# Shaping a minibinder for nucleoid-associated protein A2X45_23140

The target is nucleoid-associated protein A2X45_23140 from Lentisphaerota, possibly a single domain of it.

Target sequence: MFGKLGDMANMLQKAQDMQKKMIAVQEEISKLEVKGESTGGLAEAVVTGDFTVKRIIIKNECAKTADPEIIQEHVTDAVNNAIAKLKIKSKEKMSEVTGGIDLPGLSI

Starting binder: MSKFLKFIESLLEMALELKEDGNARFFRKFVKLAKKKLEIYMKYGGYSEDAERLYRILEQVEEDNKEIFEKYENQ

The predicted pose of the binder on its target:
């Protein structure tokens, strides 16, 4: 069992190492571009890793024939699907870093 | 509560002990480190009620001790 100063130094080092890794993963995630589609592929959204909608694409057949409410539903669906995929990827990447704190430096 | 969040709790506990012992500089440092990790975790690692609760506690700790945090800003 380490003394209080040794515990502080160990925790500080682990916290700083974890932070560097988390910031690196955050940068990696922010560069992701994820595509989501509405049912039937009538609308498409591209969302970036910082959760910004980059682009929306509406197929001509949807734009020509649907009233605005239907178009809005497809766009909403596409954006939400893109966000859902991004959240999954983001969580997977971040868990690689946050899961690591449980093993090498914390067996104490 | 996840092991990551338990580690954040441990950082906060260490910070509070450092404050009690008069180590204001390291108290601030541990609070800032814990808060930064929670910010990244909450944005990218998935929603957690426990993470939000810990984050609000850390914010309150900063507010209750803002003289210390202003003194050592950017250190």
């Amino acid at each position: 069992m380490f003394g209080k100063l040794g515990d502080m130094a160990n925790m500080l080092q682990k916290a700083q190492d974890m932070q560097k890794k988390m910031i690196a993963v955050q940068e990696e995630i922010s560069k992701l571009e994820v595509k989501g589609e509405s049912t039937g592929g009538l609308a498409e959204a591209v969302v970036t890793g910082d959760f910004t909608v980059k682009r929306i694409i509406i197929k001509n057949e949807c734009a020509k024939t649907a009233d605005p409410e239907i178009i809005q539903e497809h766009v909403t669906d596409a954006v939400n699907n893109a966000i859902a995929k991004l959240k999954i990827k983001s969580k997977e990447k971040m868990s690689e870093v946050t899961g690591g704190i449980d093993l090498p430096g914390l067996s104490i | 509560m996840s092991k990551f969040l338990k580690f954040i709790e441990s950082l906060l506990e260490m910070a509070l002990e450092l404050k009690e012992d008069g180590n204001a500089r390291f108290f601030r440092k541990f609070v800032k480190l814990a808060k930064k990790k929670l910010e990244i975790y909450m944005k990218y690692g998935g929603y957690s009620e426990d993470a939000e609760r810990l984050y609000r506690i850390l914010e309150q700790v900063e507010e209750d001790n803002k003289e210390i945090f202003e003194k050592y800003e950017n250190q």

Every structure and outcome here comes from computation, and none from experiment.

## The binder's second and third helices

We begin with K29E. Lys29, on the binder's second helix, rests against the target's Leu12. Would this variant bind better or worse than the starting design?

Far worse, the prediction says, so we keep the start as our parent sequence, the best design so far. The variant has no reliable placement on the target. Reversing the charge may be responsible, though a contact with leucine hardly explains that.

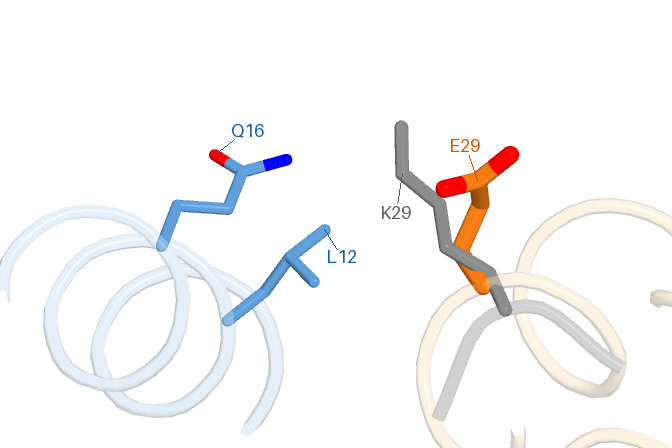
K29E beside target Leu12 and Gln16, with the old side chain gray, the new one orange and target residues blue. These views use one predicted model apiece and draw its polar contacts as dashes; the text goes by what most predictions agree on, which may be fewer bonds.

Glu63, on the binder's third helix, makes no lasting contact with the target. Is the binder improved by E63R?

It appears so: predicted binding strengthens, and E63R enters the parent sequence. Arg63 makes no lasting contact either, but binder Phe26 now meets target Met8. The benefit is presumably indirect, perhaps through overall charge or the way the helices settle together.

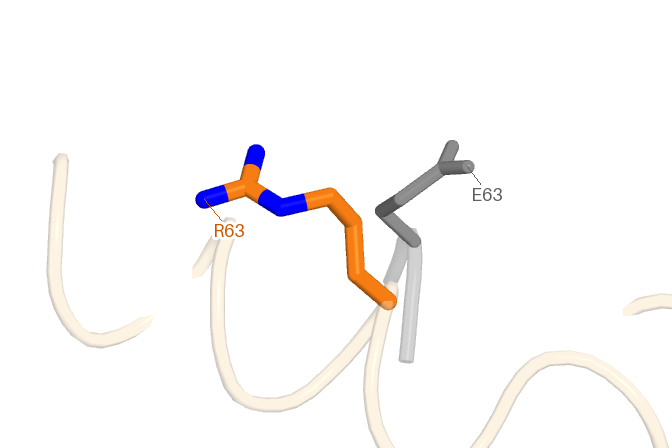
E63R, with no target residue near enough to draw.

## Side chains facing the target's helices

Binder Tyr41 lies against target Thr98. Relative to the parent sequence, would Y41Q be expected to raise or lower binding?

Lower it, most likely, and by a lot. No convincing complex emerges, and tyrosine stays. Glutamine can form hydrogen bonds as tyrosine does, but it probably cannot stand in for the broad surface of the ring.

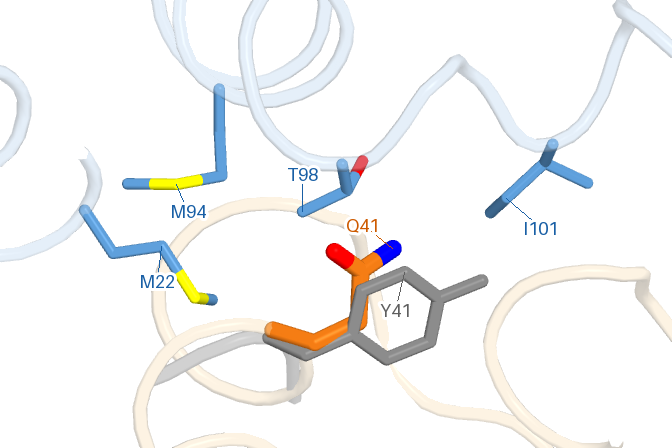
Y41Q overlaid on the parent's pose, near target Met22, Met94, Thr98 and Ile101.

On the binder's first helix, Phe7 nestles against target Lys14, Ala15 and Met18. Would the F7D variant bind better or worse than the parent sequence?

Much worse, by prediction, with no dependable bound arrangement. The nearby lysine might welcome an acid, but this patch is largely nonpolar, including the lysine's own stem. Aspartate likely gives up that packing and is costly to pull out of water.

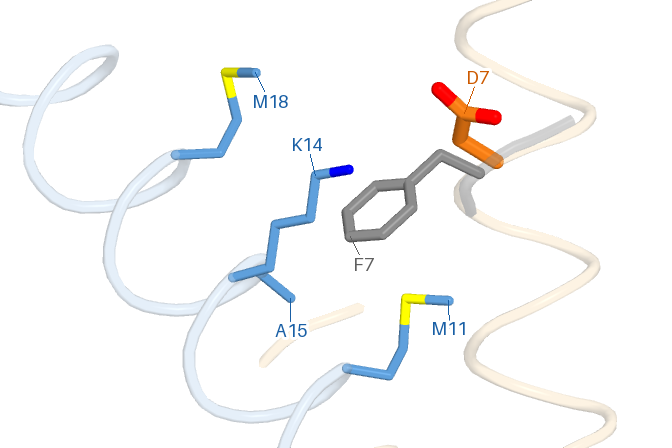
F7D among target Met11, Lys14, Ala15 and Met18.

Return to binder Lys29 and its contact with target Leu12. Is the binder improved by K29M?

It appears not; predicted binding falls sharply, and the binder's position becomes uncertain. Methionine ought to suit a leucine neighbor, so that contact does not explain the result. Both glutamate and methionine remove a positive charge, which suggests that the charge matters here.

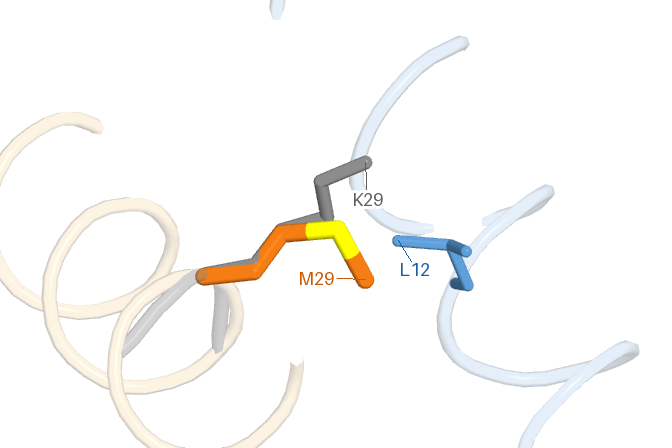
K29M overlaid on the parent's pose, beside target Leu12.

Further along the second helix, binder Ile40 touches target Met22 and Met94. Would I40A be expected to raise or lower binding?

Lower it, most likely, and steeply. No trustworthy complex is found. The methionines come from distant parts of the target's sequence, and alanine is probably too short to span them as isoleucine does.

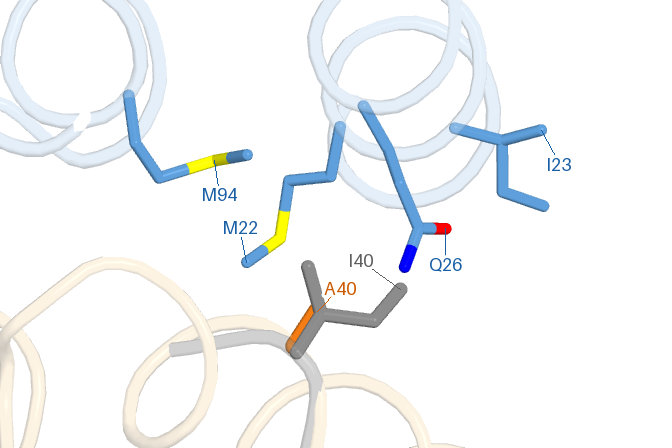
I40A overlaid on the parent's pose, near target Met22, Ile23, Gln26 and Met94.

The next round puts I40N at the same spot, against the same target methionines. Would this variant bind better or worse than the parent sequence?

It is predicted to be far worse, again without a settled placement, so isoleucine remains. Asparagine restores some of the bulk that alanine lacks, but its polar amide seems a poor match for methionines. The site apparently needs both a fitting shape and a nonpolar surface.

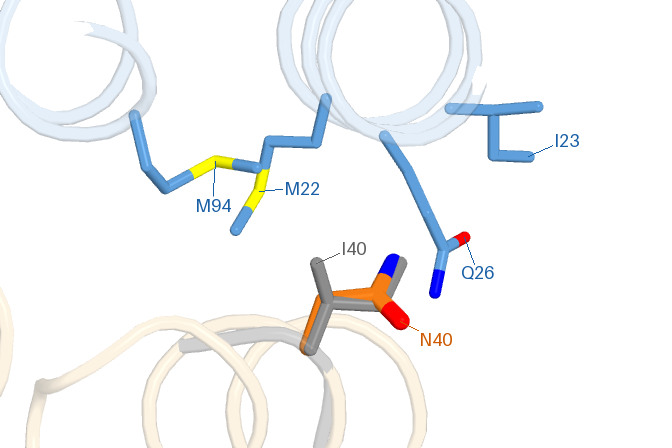
I40N overlaid on the parent's pose, near target Met22, Ile23, Gln26 and Met94.

Binder Leu11 contacts target Met11 and Ala15. Binder Tyr44, in a loop, hydrogen bonds to target Gln26 and also leans on Ile29 and Met94. Is the binder improved by L11I together with Y44H?

It appears not; modelled binding worsens greatly, leaving no reliable contacts to inspect. Isoleucine branches closer to the backbone than leucine, and histidine has less reach than tyrosine. Either could spoil the fit, and this round cannot separate them.

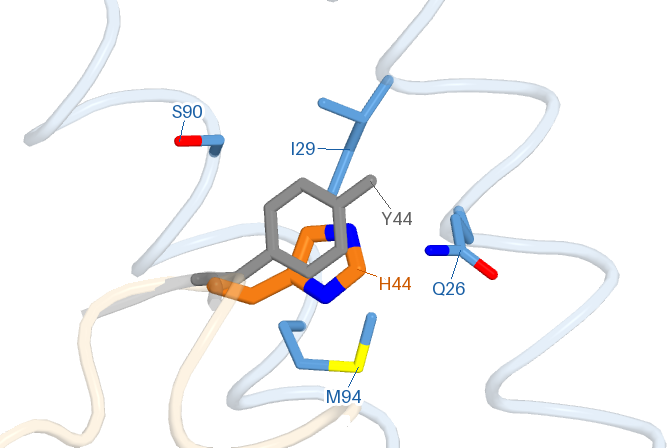
Y44H overlaid on the parent's pose, near target Gln26, Ile29, Ser90 and Met94.

Binder Phe26 has rested on target Met8 since E63R came in. Would F26V be expected to raise or lower binding?

A large drop is expected, and the binder cannot be placed with confidence. Valine is hydrophobic too, but it is short and less comfortable in a helix. It may fail to reach the methionine, or it may unsettle the binder's own fold.

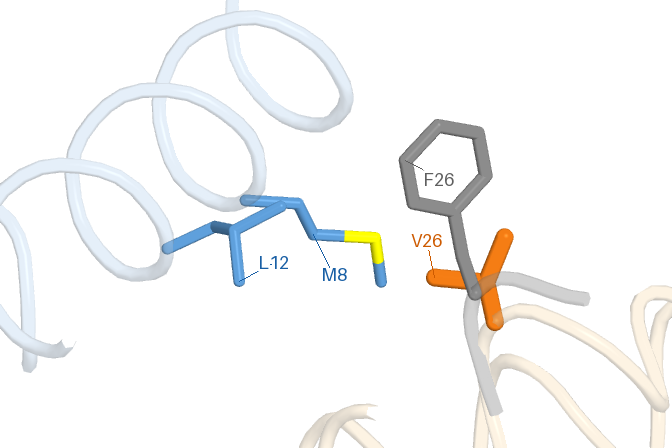
F26V beside target Met8 and Leu12.

## The rim and the hydrophobic face

Binder Glu9 has no steady partner on the target, while binder Lys36 lies against target Gln19. Would a variant with E9Q and K36T bind better or worse than the parent sequence?

Better, according to the prediction, and both replacements are carried forward. Gln9 stays out of contact, Thr36 still meets target Gln19, and binder Tyr44 picks up target Ser90. Position 36 evidently can do without a long, charged side chain, but we cannot credit either replacement alone.

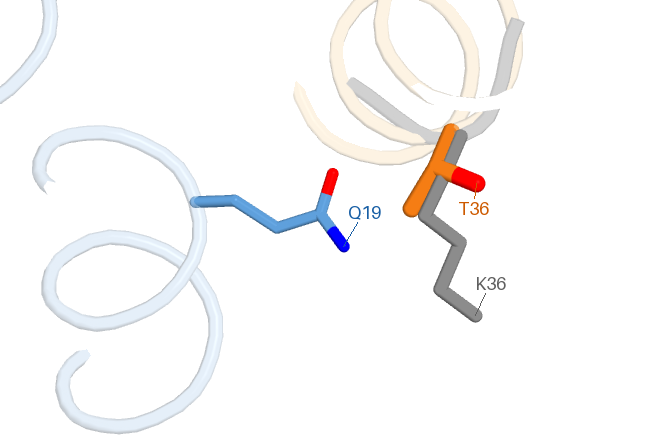
K36T beside target Gln19.

Near the binder's N-terminus, Lys3 grazes target Asp102, and Phe4 sits against target Met18, Met22 and Thr98. Is the binder improved by K3R with F4Q?

It appears not; computed binding is far weaker, with no well-defined complex. K3R preserves the charge, whereas F4Q takes an aromatic ring away from the methionines. That makes F4Q the likelier cause, though it is not tested alone.

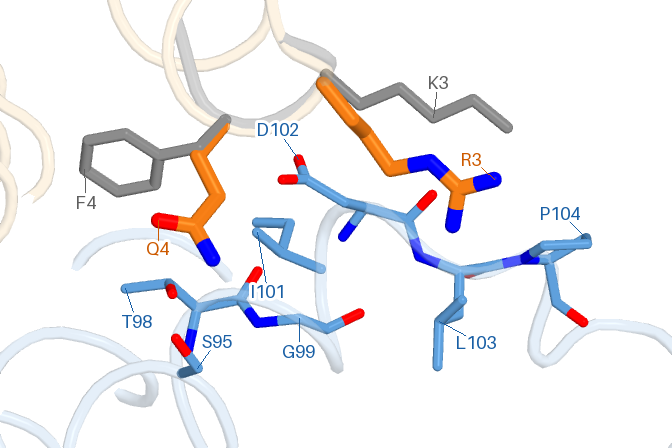
F4Q and K3R overlaid on the parent's pose, near target residues including Thr98, Ile101, Asp102 and Leu103.

Now take L11A with I40T. Binder Leu11 covers target Met11 and Ala15, and binder Ile40 spans target Met22 and Met94. Should we expect the pair to raise or lower binding?

Lower it, most likely, and severely. The variant finds no credible position on the target. Both replacements shrink a nonpolar contact, and although threonine keeps isoleucine's branching, it adds a hydroxyl. Lost packing at either site could account for the fall.

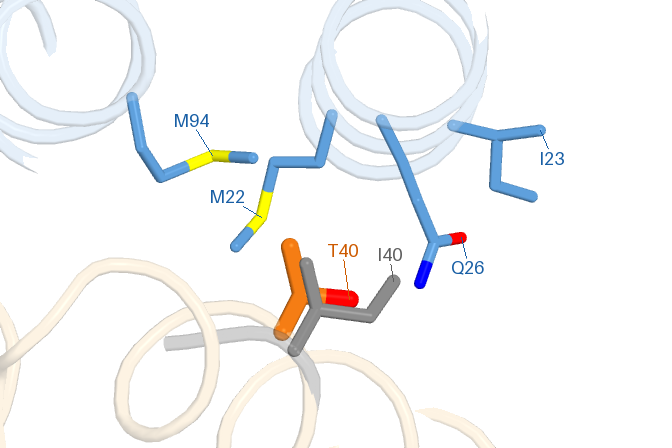
I40T overlaid on the parent's pose, near target Met22, Ile23, Gln26 and Met94.

Binder Phe30 presses against target Met8, Met11 and Leu12, while binder Lys3 only brushes target Asp102. Would a variant with K3N and F30V bind better or worse?

Worse than the parent sequence, by prediction. Asn3 skims target Ile101 and Leu103, and Val30 scarcely reaches target Leu12. Binder Ser10 gains target Met11, but binder Met14 and Lys29 lose target Asp7 and Leu12 respectively, and the salt bridge from binder Asp21 to target Lys4 disappears. Losing the ring plausibly loosens this whole end, though K3N may contribute.

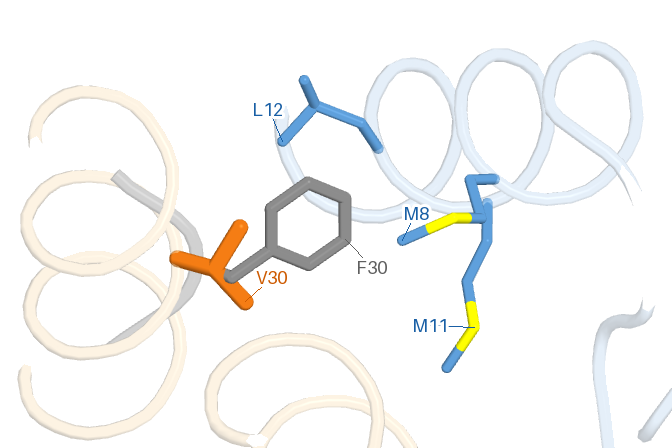
F30V facing target Met8, Met11 and Leu12.

Binder Tyr41 still rests on target Thr98, and its neighbor Met42 has no stable target contact. Is the binder improved by Y41Q combined with M42I?

It appears not; predicted binding is much poorer. Gln41 only brushes target Met22, Met94 and Thr98, and Ile42 stays out of contact. Binder Tyr44 gains a backbone hydrogen bond with target Ser90 but loses its packing against Ser90 and Met94. As with Y41Q alone, the missing ring is the probable trouble.

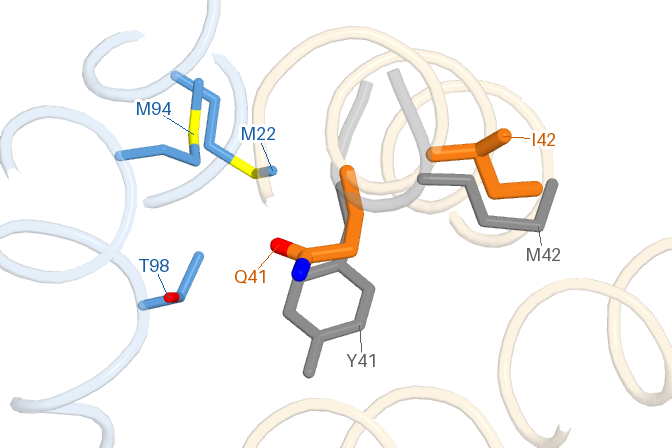
Y41Q and M42I near target Met22, Met94 and Thr98.

Binder Phe30 meets target Met8, Met11 and Leu12, and binder Leu33 meets target Ala15 and Gln16. Would F30Y with L33I be expected to raise or lower binding?

Lower it, most likely, and by a wide margin, with no secure placement. Even conservative replacements can be costly. The added hydroxyl may land in nonpolar surroundings, or the shifted branch may fit badly, and we cannot tell which.

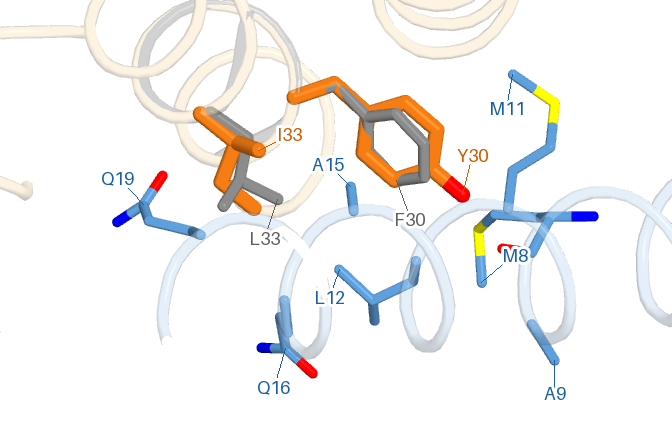
L33I and F30Y overlaid on the parent's pose, near target residues including Met8, Leu12, Ala15 and Gln16.

Binder Ser10 lightly touches target Met11, and binder Ile40 sits on target Met22 and Met94. Would a variant with S10K and I40F bind better or worse than the parent sequence?

Far worse, in the model, and its bound arrangement is unresolved. Phenylalanine is nonpolar but may be too bulky, which would fit a site that is particular about shape. The long, charged Lys10 could also be responsible.

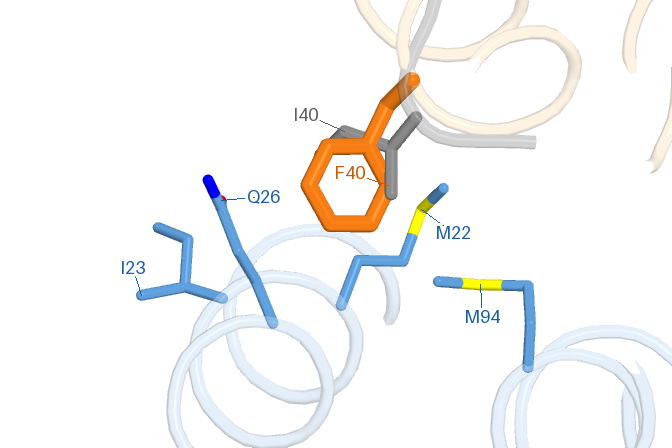
I40F among target Met22, Ile23, Gln26 and Met94.

## The middle of the interface and its flanks

Binder Lys37 lies against target Ala15, Met18, Gln19 and Met22, and hydrogen bonds to Gln19 and the backbone of Ala15. Is the binder improved by K37Q?

It appears so: predicted binding rises, and K37Q joins the parent sequence. Gln37 keeps the backbone bond and the packing against target Met18, Gln19 and Met22, though not the bond to Gln19. Binder Phe26 gains target Leu12, binder Leu33 gains target Gln19, and binder Phe4 loses target Met18. A neutral amide probably supplies the backbone bond without the cost of burying a charge among methionines.

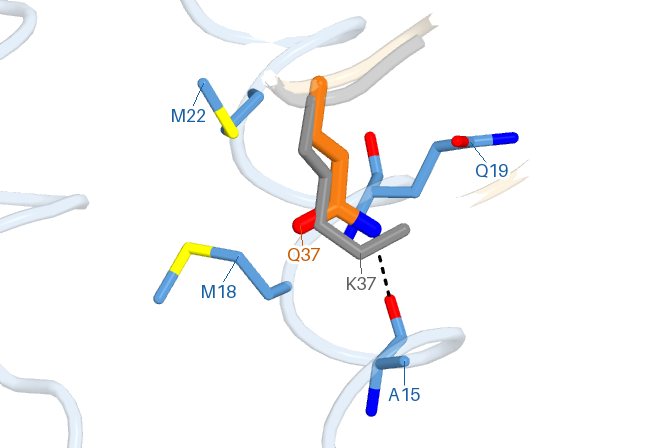
K37Q beside target Ala15, Met18, Gln19 and Met22.

Binder Phe26 and Phe30 now share target Met8 and Leu12, with Phe30 also reaching target Met11. Would F26K with F30L be expected to raise or lower binding?

Lower it, most likely. Lys26 hardly meets target Met8, and Leu30 retains only target Leu12. Contacts shift further along too: binder Gln37 hydrogen bonds to target Gln19, and target Met94 exchanges binder Ile40 for Tyr41. These adjustments seemingly cannot make up for the lost aromatic cover.

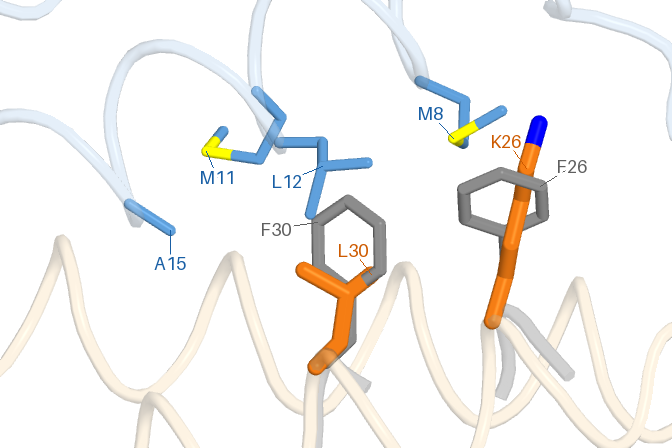
F30L and F26K near target Met8, Met11, Leu12 and Ala15.

Binder Phe7 contacts target Lys14, Ala15, Met18 and Ile101, while binder Ile40 holds target Met22 and Met94. Would a variant with F7D and I40L bind better or worse than the parent sequence?

Far worse, the prediction says. Asp7 forms a salt bridge with target Lys14, but the ring's packing is gone. Leu40 keeps only target Met22, and binder Phe26 loses target Met8. Since F7D also fares badly alone, the salt bridge seems a poor trade for the ring, while the share due to I40L is unknown.

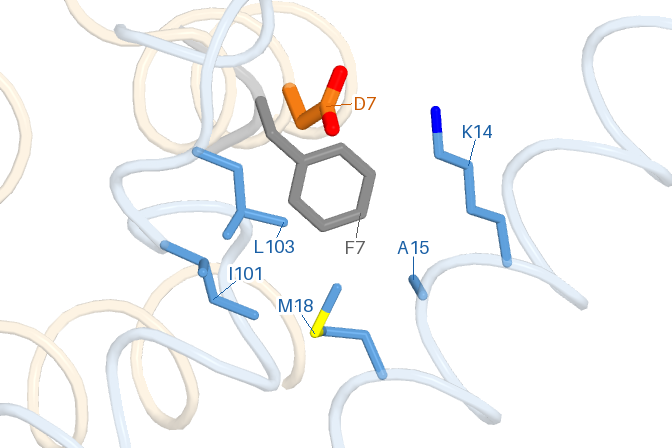
F7D near target Lys14, Ala15, Met18, Ile101 and Leu103.

## The whole interface

The best design carries E9Q, K36T, K37Q and E63R. It is predicted to bind far better than the start, with a confidently modelled interface.

Final binder: MSKFLKFIQSLLEMALELKEDGNARFFRKFVKLAKTQLEIYMKYGGYSEDAERLYRILEQVERDNKEIFEKYENQ

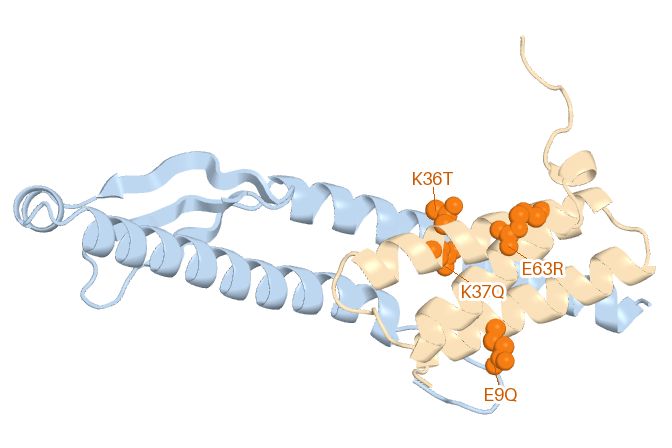
The final complex, with the target pale blue, the binder pale orange and side chains that differ from the start as orange spheres.

So what does this target want? The predictions favor a closely fitted hydrophobic face along its methionine-rich helices. The clearest evidence, from single replacements, supports aromatic rings at binder positions 7, 26 and 41, and isoleucine at 40 against target Met22 and Met94. Paired replacements suggest, less firmly, keeping binder Phe4, Leu11, Phe30, Leu33 and Tyr44.

Among the binder's polar positions, the predictions favor neutral glutamine at 37, bonded to the backbone of target Ala15. They also favor lysine at 29 and arginine at 63, for reasons the contacts leave open, and Gln9 with Thr36 as a pair. They argue against shrinking the hydrophobic side chains, making them polar, trading a ring for a salt bridge, or assuming that a similar nonpolar shape will fit equally well.